Improving a designed minibinder against RsmD

The target is the 16S rRNA (guanine(966)-N(2))-methyltransferase RsmD from Mycoplasmopsis synoviae.

Target sequence: MLRVIAGKYRNRKVNQPSKETTRSTIEKIREAIFSSIAFKLPDKSFLDLFSGSGIWSIEASSRGASQVVGIEKDRKAYKIILENINSIKIDNISIKNIDAMEFIKNNTMVFDFIFIDPPFIRYDYINDSLKFIQENKSLNEDGEIILHTDDYRQVVVPEKLKIYKEKRYGKKFIYFIVWK

Starting binder sequence: SEERELKRRYFRTQRERWRAGFRRLREMDRQGASQAELDAADAAHSAELLALKEEYYRRRDEIRAAREQ

In silico complex, binder last:
């Protein structure tokens, strides 16, 4: 079981589709990411492109995002996310049960924050997502993409985007990506 | 400023329209709408959001051009 670290829903518990995790490492990374954007996030929009447990979506809402959109293709995980959201009584998260690549390829919204944490070894999802975000202008001018990967060498940043900050936690890399 | 107010209105409108359309699609699905009906409604919703985005960028560019004069 995961927990919300800070904000409106601090300490609320979140059920996850899988029980296998190193909970302290995941929680440390989540705290580090949200601490680095804490003063920017209130009243902003947040896309959780590969939602998984929904914990990133819930944390963003807890910390004052005005609108959160989460994408999860797995029907079982999607229902668990909805149960957690309903149990906590969160009213500003929309979860779509569709393929993340279909969503981002066809996205017509502009987000302030886009979180990208795809399934293990799907570096093509990272790179294609970045290309679609650039092509469709899915990221606000002042916005940031937050990318989690275990192999930085696989990441290809499109011409109009740049990495401006990086954090490392063992084998895990977090990149903060903005417009040039 | 005019540009900041435009941006604030766009993001508020985008949020409101996304939520309304999302809820409408879910309700249609619950009521047994066909896949063709859901696809048509989803396309109309997407077109509305795209029109809002294009209008926002058009107005922003106009404001910026006026400042350069």
């Amino acid at each position: 079981m995961l927990r919300v670290i800070a904000g409106k829903y601090r300490n609320r518990k979140v059920n996850q589709p899988s029980k296998e995790t190193t909970r302290s490492t995941i929680e440390k990374i989540r705290e580090a990411i949200f601490s680095s954007i804490a003063f920017k996030l209130p009243d902003k929009s947040f896309l959780d492109l590969f939602s998984g447990s929904g914990i990133w979506s819930i944390e963003a809402s807890s910390r004052g995002a005005s609108q959160v959109v989460g994408i999860e293709k797995d029907r079982k995980a999607y229902k668990i996310i909805l149960e957690n959201i309903n149990s906590i009584k969160i009213d500003n998260i929309s979860i779509k049960n569709i393929d993340a690549m279909e969503f981002i390829k066809n996205n017509t919204m502009v987000f302030d924050f886009i979180f990208i944490d795809p399934p293990f070894i799907r570096y093509d999802y990272i790179n294609d997502s970045l290309k679609f975000i650039q092509e469709n202008k899915s990221l606000n001018e002042d916005g940031e993409i937050i990318l989690h990967t275990d192999d930085y060498r696989q990441v290809v940043v499109p011409e109009k985007l740049k990495i401006y900050k990086e954090k490392r936690y063992g084998k895990k890399f977090i990149y903060f990506i903005v417009w040039k | 400023s005019e540009e900041r107010e435009l941006k604030r209105r766009y993001f508020r409108t985008q949020r409101e329209r996304w939520r309304a359309g999302f809820r409408r699609l879910r309700e249609m699905d619950r009521q047994g709408a066909s896949q063709a009906e859901l696809d048509a409604a989803d396309a109309a919703h997407s077109a509305e959001l795209l029109a809002l985005k294009e209008e926002y960028y058009r107005r922003r560019d106009e404001i910026r051009a006026a400042r350069e004069q």

All structures and outcomes described here are computed predictions, not experimental measurements.

Round 1 introduces Y10N/Q14M/R60I, and the variant is predicted to bind far more weakly than the starting design. On the binder's first helix, Tyr10 originally rests against target Val110, while Gln14 hydrogen-bonds to that valine's backbone and touches target Met109. On the second helix, Arg60 forms a salt bridge with target Glu141. The substitutions remove an aromatic ring, a hydrogen-bonding amide and a charge, and the variant cannot be placed reliably on the target. Any of these losses could be responsible, and the starting design remains the running best.

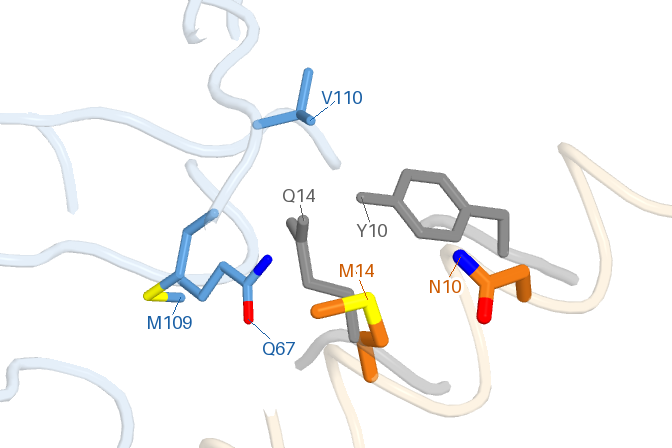
Q14M and Y10N are shown with the old side chains in gray, the new ones in orange, and target Gln67, Met109 and Val110 in blue. Throughout, dashed lines are the polar contacts of just the one model drawn; a bond that most other predictions lack is treated as absent in the text.

Round 2 tries R15K, and predicted affinity is essentially unchanged. Binder Arg15 lies against target Ser66 and Gln67 and hydrogen-bonds to the serine. Lysine keeps only the Gln67 contact, while elsewhere binder Tyr57 gains contact with target Lys137. Another long, positive side chain appears to be an adequate replacement, but it brings no advantage and is not kept.

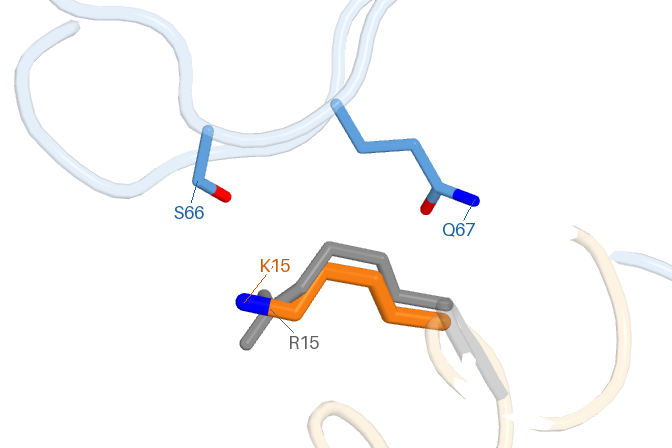
R15K is shown beside target Ser66 and Gln67.

In round 3, W18F/R19S/R60N comes out ahead in the prediction. Binder Trp18 covers Val69, Ser94 and Lys96 on the target's strands and Met109 on a loop, and it hydrogen-bonds to Ser94. The smaller phenylalanine gives up that bond and the Lys96 contact but still covers the other residues, suggesting that a nonpolar ring is enough for this partly hydrophobic patch.

Binder Ser19 loses the arginine's hydrogen bond to the backbone of target Ser66 and only grazes Gln67. Binder Asn60 replaces the salt bridge to target Glu141 with a hydrogen bond. Elsewhere, binder Phe11 reaches target Asp112, and binder Lys53 shifts from target Lys137 toward Asn107 and Thr108. The smaller side chains may let the helices settle differently, although this round cannot apportion the credit. The variant becomes the running best.

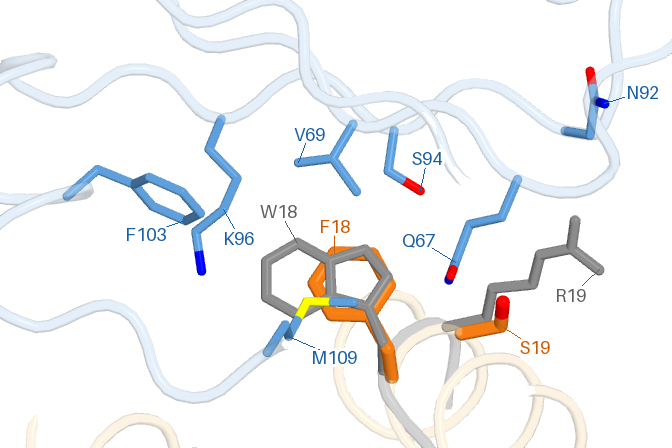
W18F and R19S are shown with target residues including Gln67, Val69, Ser94, Lys96 and Met109.

Round 4 reverses one of those substitutions with N60R, and the prediction stays about level. Binder Arg60 regains its salt bridge with target Glu141 but also sits near the positive target Lys137, so attraction and repulsion may roughly cancel. The contacts just gained by binder Phe11 and Lys53 disappear at no evident cost. The benefit in round 3 therefore probably comes from W18F, R19S or both. The running best keeps Asn60.

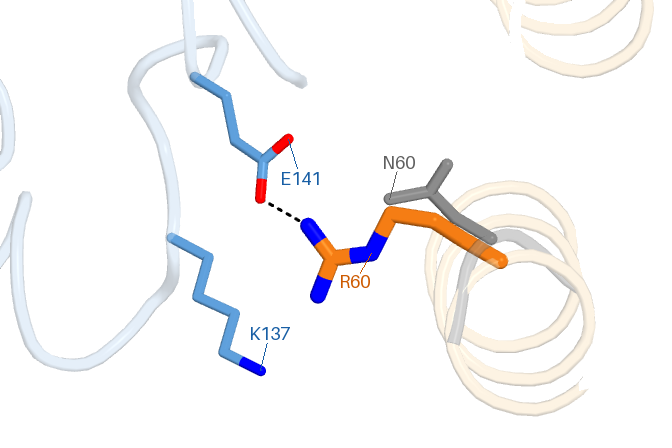
N60R is shown with target Lys137 and Glu141.

With F18E/F22H/K53Y in round 5, predicted affinity falls steeply. In the running best, binder Phe18 covers the patch around target Val69, and binder Phe22 lies on target Ser94 and Ile95. Binder Lys53 runs along target Thr108 and Val110 and hydrogen-bonds to the backbones of Asn107 and Asn136. The variant yields no dependable model of the complex. Plausibly, glutamate is costly to bury against nonpolar residues, histidine offers a more polar ring, and tyrosine cannot mimic a flexible amine. None of the substitutions is carried forward.

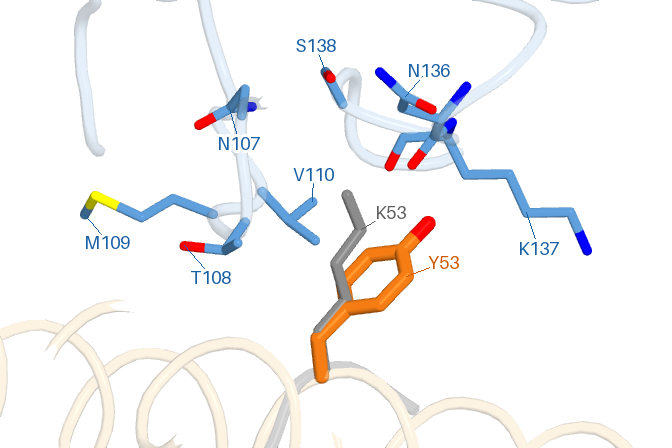
K53Y is overlaid on the earlier design's pose, beside target Asn107 to Val110 and Asn136 to Ser138.

Round 6 combines R26K/D39N/L49M, and the design is predicted to bind worse. Binder Arg26 has no stable partner on the target, and its lysine replacement only brushes target Tyr78. Binder position 39 makes no lasting contact in either form, and position 49 skims target Thr108 and Met109 as either leucine or methionine. Binder Phe11 loses target Asp112 and binder Lys53 loses its bond to target Asn107, but both losses are harmless in round 4. The contacts do not explain the decline, and the variant is dropped.

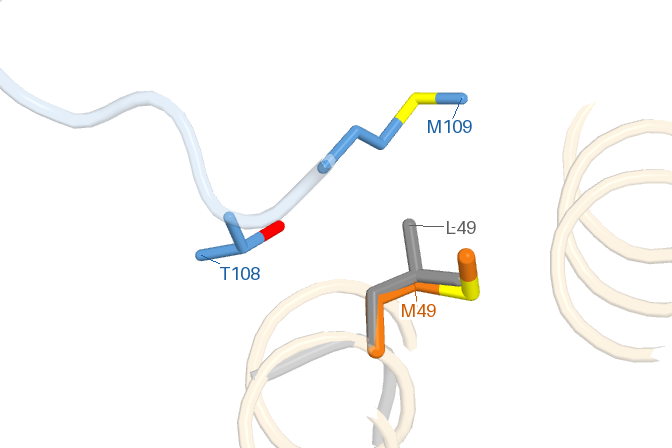
L49M is shown next to target Thr108 and Met109.

Round 7 tests F11Y/F22Y/K53E, which comes out far behind in the prediction. Binder Phe11 normally nestles against target Val110, Phe111, Asp112 and Asn140. Tyrosine adds a hydroxyl here and at position 22, which may be hard to accommodate in a packed interface. Glutamate at position 53 reverses the charge and cannot donate the hydrogen bonds that lysine gives to the target backbone. With no trustworthy placement for the variant, these causes remain conjecture. The running best stands.

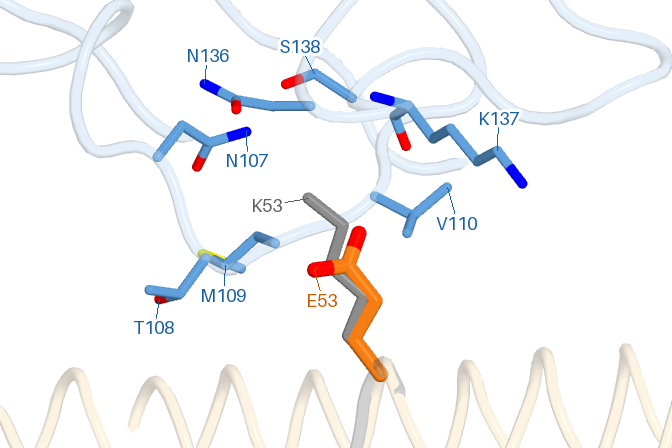
K53E is superimposed on the earlier design's pose, among target residues including Asn107, Val110 and Asn136.

Round 8 makes the single substitution R15L, and the binder is predicted to bind much more weakly. Its Arg15 had rested on the polar target residues Ser66 and Gln67, whereas with leucine no clear binding arrangement emerges. Since lysine is tolerated in round 2, the position seems to need reach, a positive tip or both, which a branched hydrocarbon cannot supply. Arg15 stays.

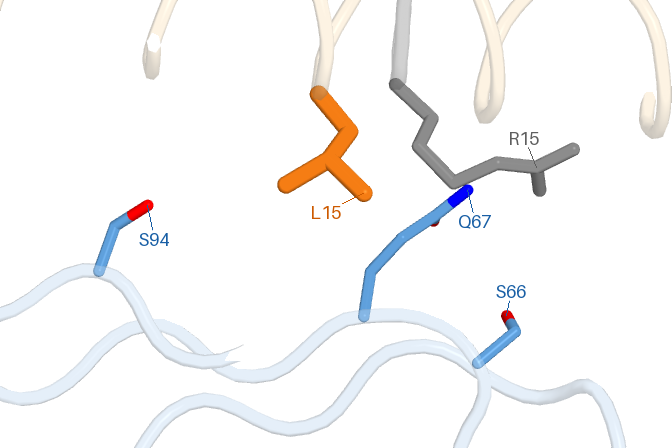
R15L is shown near target Ser66, Gln67 and Ser94.

In round 9, Q14R/F18Y/F22I lowers predicted affinity sharply. All three positions lie on the first helix, where binder Gln14 bonds to the backbone of target Val110 and both phenylalanines meet target Ser94. Arginine may not reproduce the glutamine's geometry, tyrosine may push a hydroxyl into the patch at target Val69, and isoleucine replaces a flat ring with a chain that branches close to the helix. The modelled complex is too uncertain to separate these possibilities, and the set is discarded.

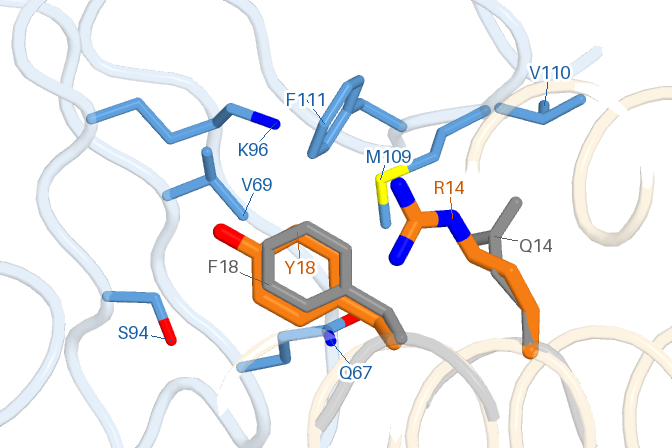
F18Y and Q14R are laid onto the earlier design's pose, with target residues including Val69, Ser94, Met109 and Val110.

Round 10 tries R15S, and the variant is predicted to bind far worse. Where binder Arg15 spans target Ser66 and Gln67, the short serine scarcely reaches Gln67. Taken with the leucine result, this suggests that neither polarity alone nor nonpolar bulk can replace a long, positively charged side chain. The running best is unchanged.

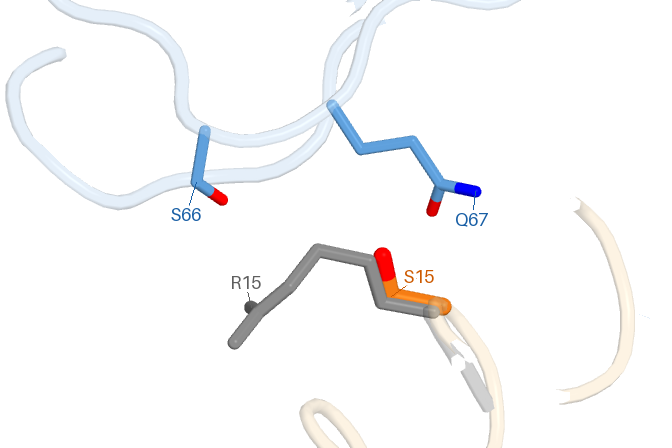
R15S is shown with target Ser66 and Gln67.

Round 11 applies R15K again, now to the design from round 3, and predicted affinity holds steady. Binder Lys15 keeps the arginine's contact with target Gln67 and hydrogen-bonds to the backbone of Ser66. This supports the inference that the shared length and charge matter more than arginine's particular head group. The substitution is not adopted in this round.

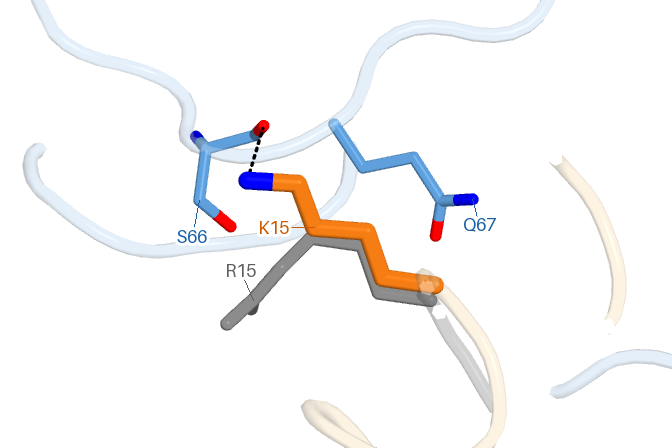
R15K is shown alongside target Ser66 and Gln67.

With K53N in round 12, the design falls far behind in the prediction. Binder Lys53 uses its hydrocarbon stem to contact target Thr108 and Val110, and its amine to link the backbones of target Asn107 and Asn136. Asparagine can donate hydrogen bonds, but it is neutral and probably too short for this task, and the variant finds no well-defined position on the target. Lys53 is retained. Its loss may also have contributed in rounds 5 and 7, so the other substitutions in those rounds cannot be judged individually.

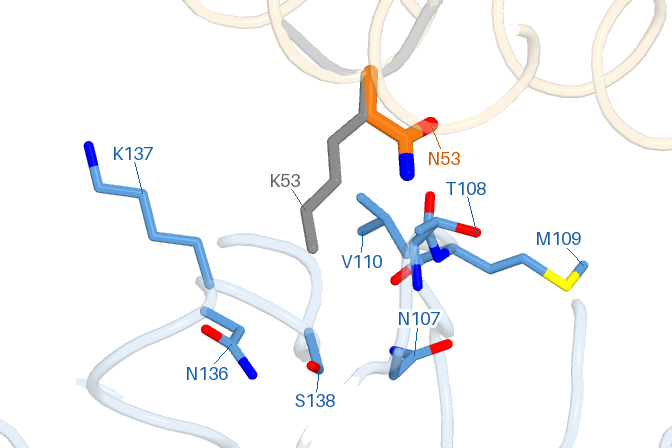
K53N is placed on the earlier design's pose, with target residues including Asn107, Thr108, Val110 and Asn136.

Round 13 introduces R26H, and the design is predicted to bind about as well as before. Neither arginine nor histidine at this binder position holds a persistent contact with the target in these models, which fits the lack of effect. Arg26 remains.

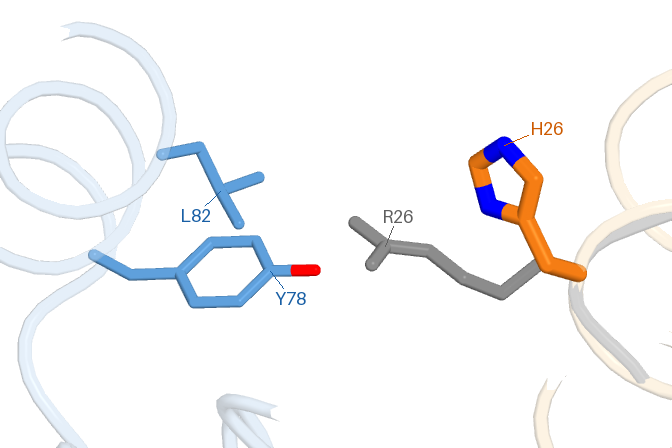
R26H is shown with target Tyr78 and Leu82.

Round 14 combines R15K/Y57F/N60R, and predicted affinity rises. Binder Lys15 stays against target Gln67, and binder Arg60 again pairs with target Glu141 close to Lys137. Binder Tyr57 had touched target Val110 and Lys137 and hydrogen-bonded to the latter's backbone. Phenylalanine, lacking the hydroxyl, keeps just the packing against Lys137. Elsewhere, binder Lys7 gains a hydrogen bond to target Asn140.

Because R15K and N60R are each neutral alone, Y57F is the likeliest contributor, perhaps because the hydroxyl's bond does not repay the cost of removing it from water. It is not tested alone, however, and the substitutions may act together. All three enter the running best.

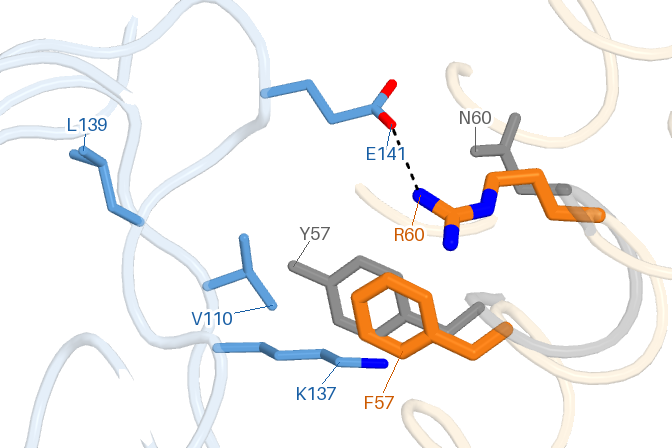
Y57F and N60R are shown with target Val110, Lys137, Leu139 and Glu141.

Round 15 makes the substitution F22L, and the design is predicted to bind more tightly. Binder Phe22 lies along target Ser94, Ile95 and Lys96, whereas leucine sits against Asn92 and Ser94. Further along the helix, binder Gln14 gains a hydrogen bond to target Gln67, and binder Lys15 gains a salt bridge with target Asp43 and contact with Ser66. Leucine is smaller, still hydrophobic and well suited to a helix, so it may let this part of the binder seat more snugly. F22L is kept.

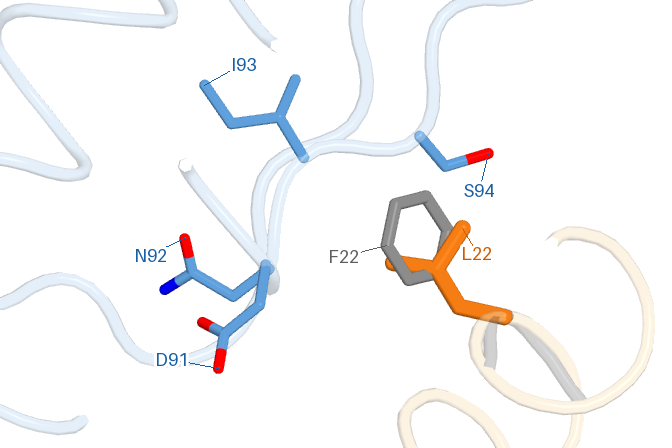
F22L is shown with the old binder laid onto the new pose, beside target Asp91, Asn92, Ile93 and Ser94.

The best design overall is the one from round 15, which is predicted to bind far more tightly than the start. It carries R15K/W18F/R19S/F22L/Y57F, with position 60 back at its original arginine.

Final binder sequence: SEERELKRRYFRTQKERFSAGLRRLREMDRQGASQAELDAADAAHSAELLALKEEYFRRRDEIRAAREQ

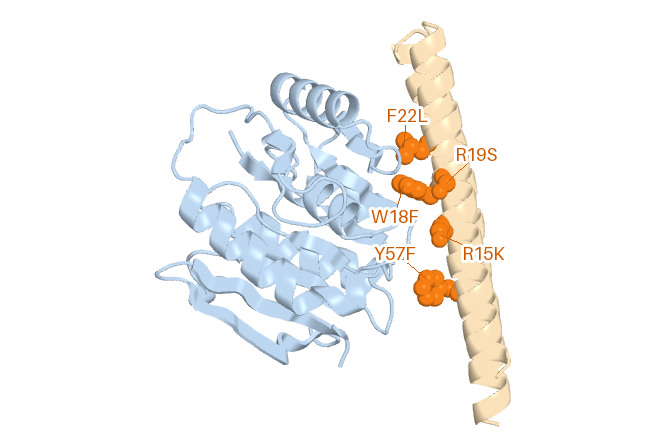
The whole final complex is shown with the target in pale blue, the binder in pale orange, and the side chains that differ from the start as orange spheres.

Against this target, the predictions favor nonpolar packing flanked by long, charged side chains. The clearest requirements are at binder positions 15 and 53. Position 15 takes lysine or arginine beside target Ser66 and Gln67, with the final lysine also reaching Asp43. Position 53 favors lysine, which bonds to the target backbone at Asn107 and Asn136. For packing, the favored binder places Phe18 over target Val69 and Met109, Leu22 against target Asn92 and Ser94, and Tyr10, Phe11 and Phe57 around target Val110, whose backbone bonds to binder Gln14. Of these, only Leu22 is supported by a single substitution.

At the edges of the final model, binder Lys7 pairs with target Asp142, binder Asp42 with target Lys96, and binder Arg60 and Arg64 with target Glu141, although asparagine serves about as well at position 60. Binder Arg26, earlier without a partner, bonds to the backbones of target Ile90 and Ile93. The predictions argue against shorter, uncharged residues at binder positions 15 and 53. More tentatively, since the evidence comes from combined substitutions, they also disfavor replacing Gln14 or putting more polar or charged side chains at positions 10, 11, 18 and 22.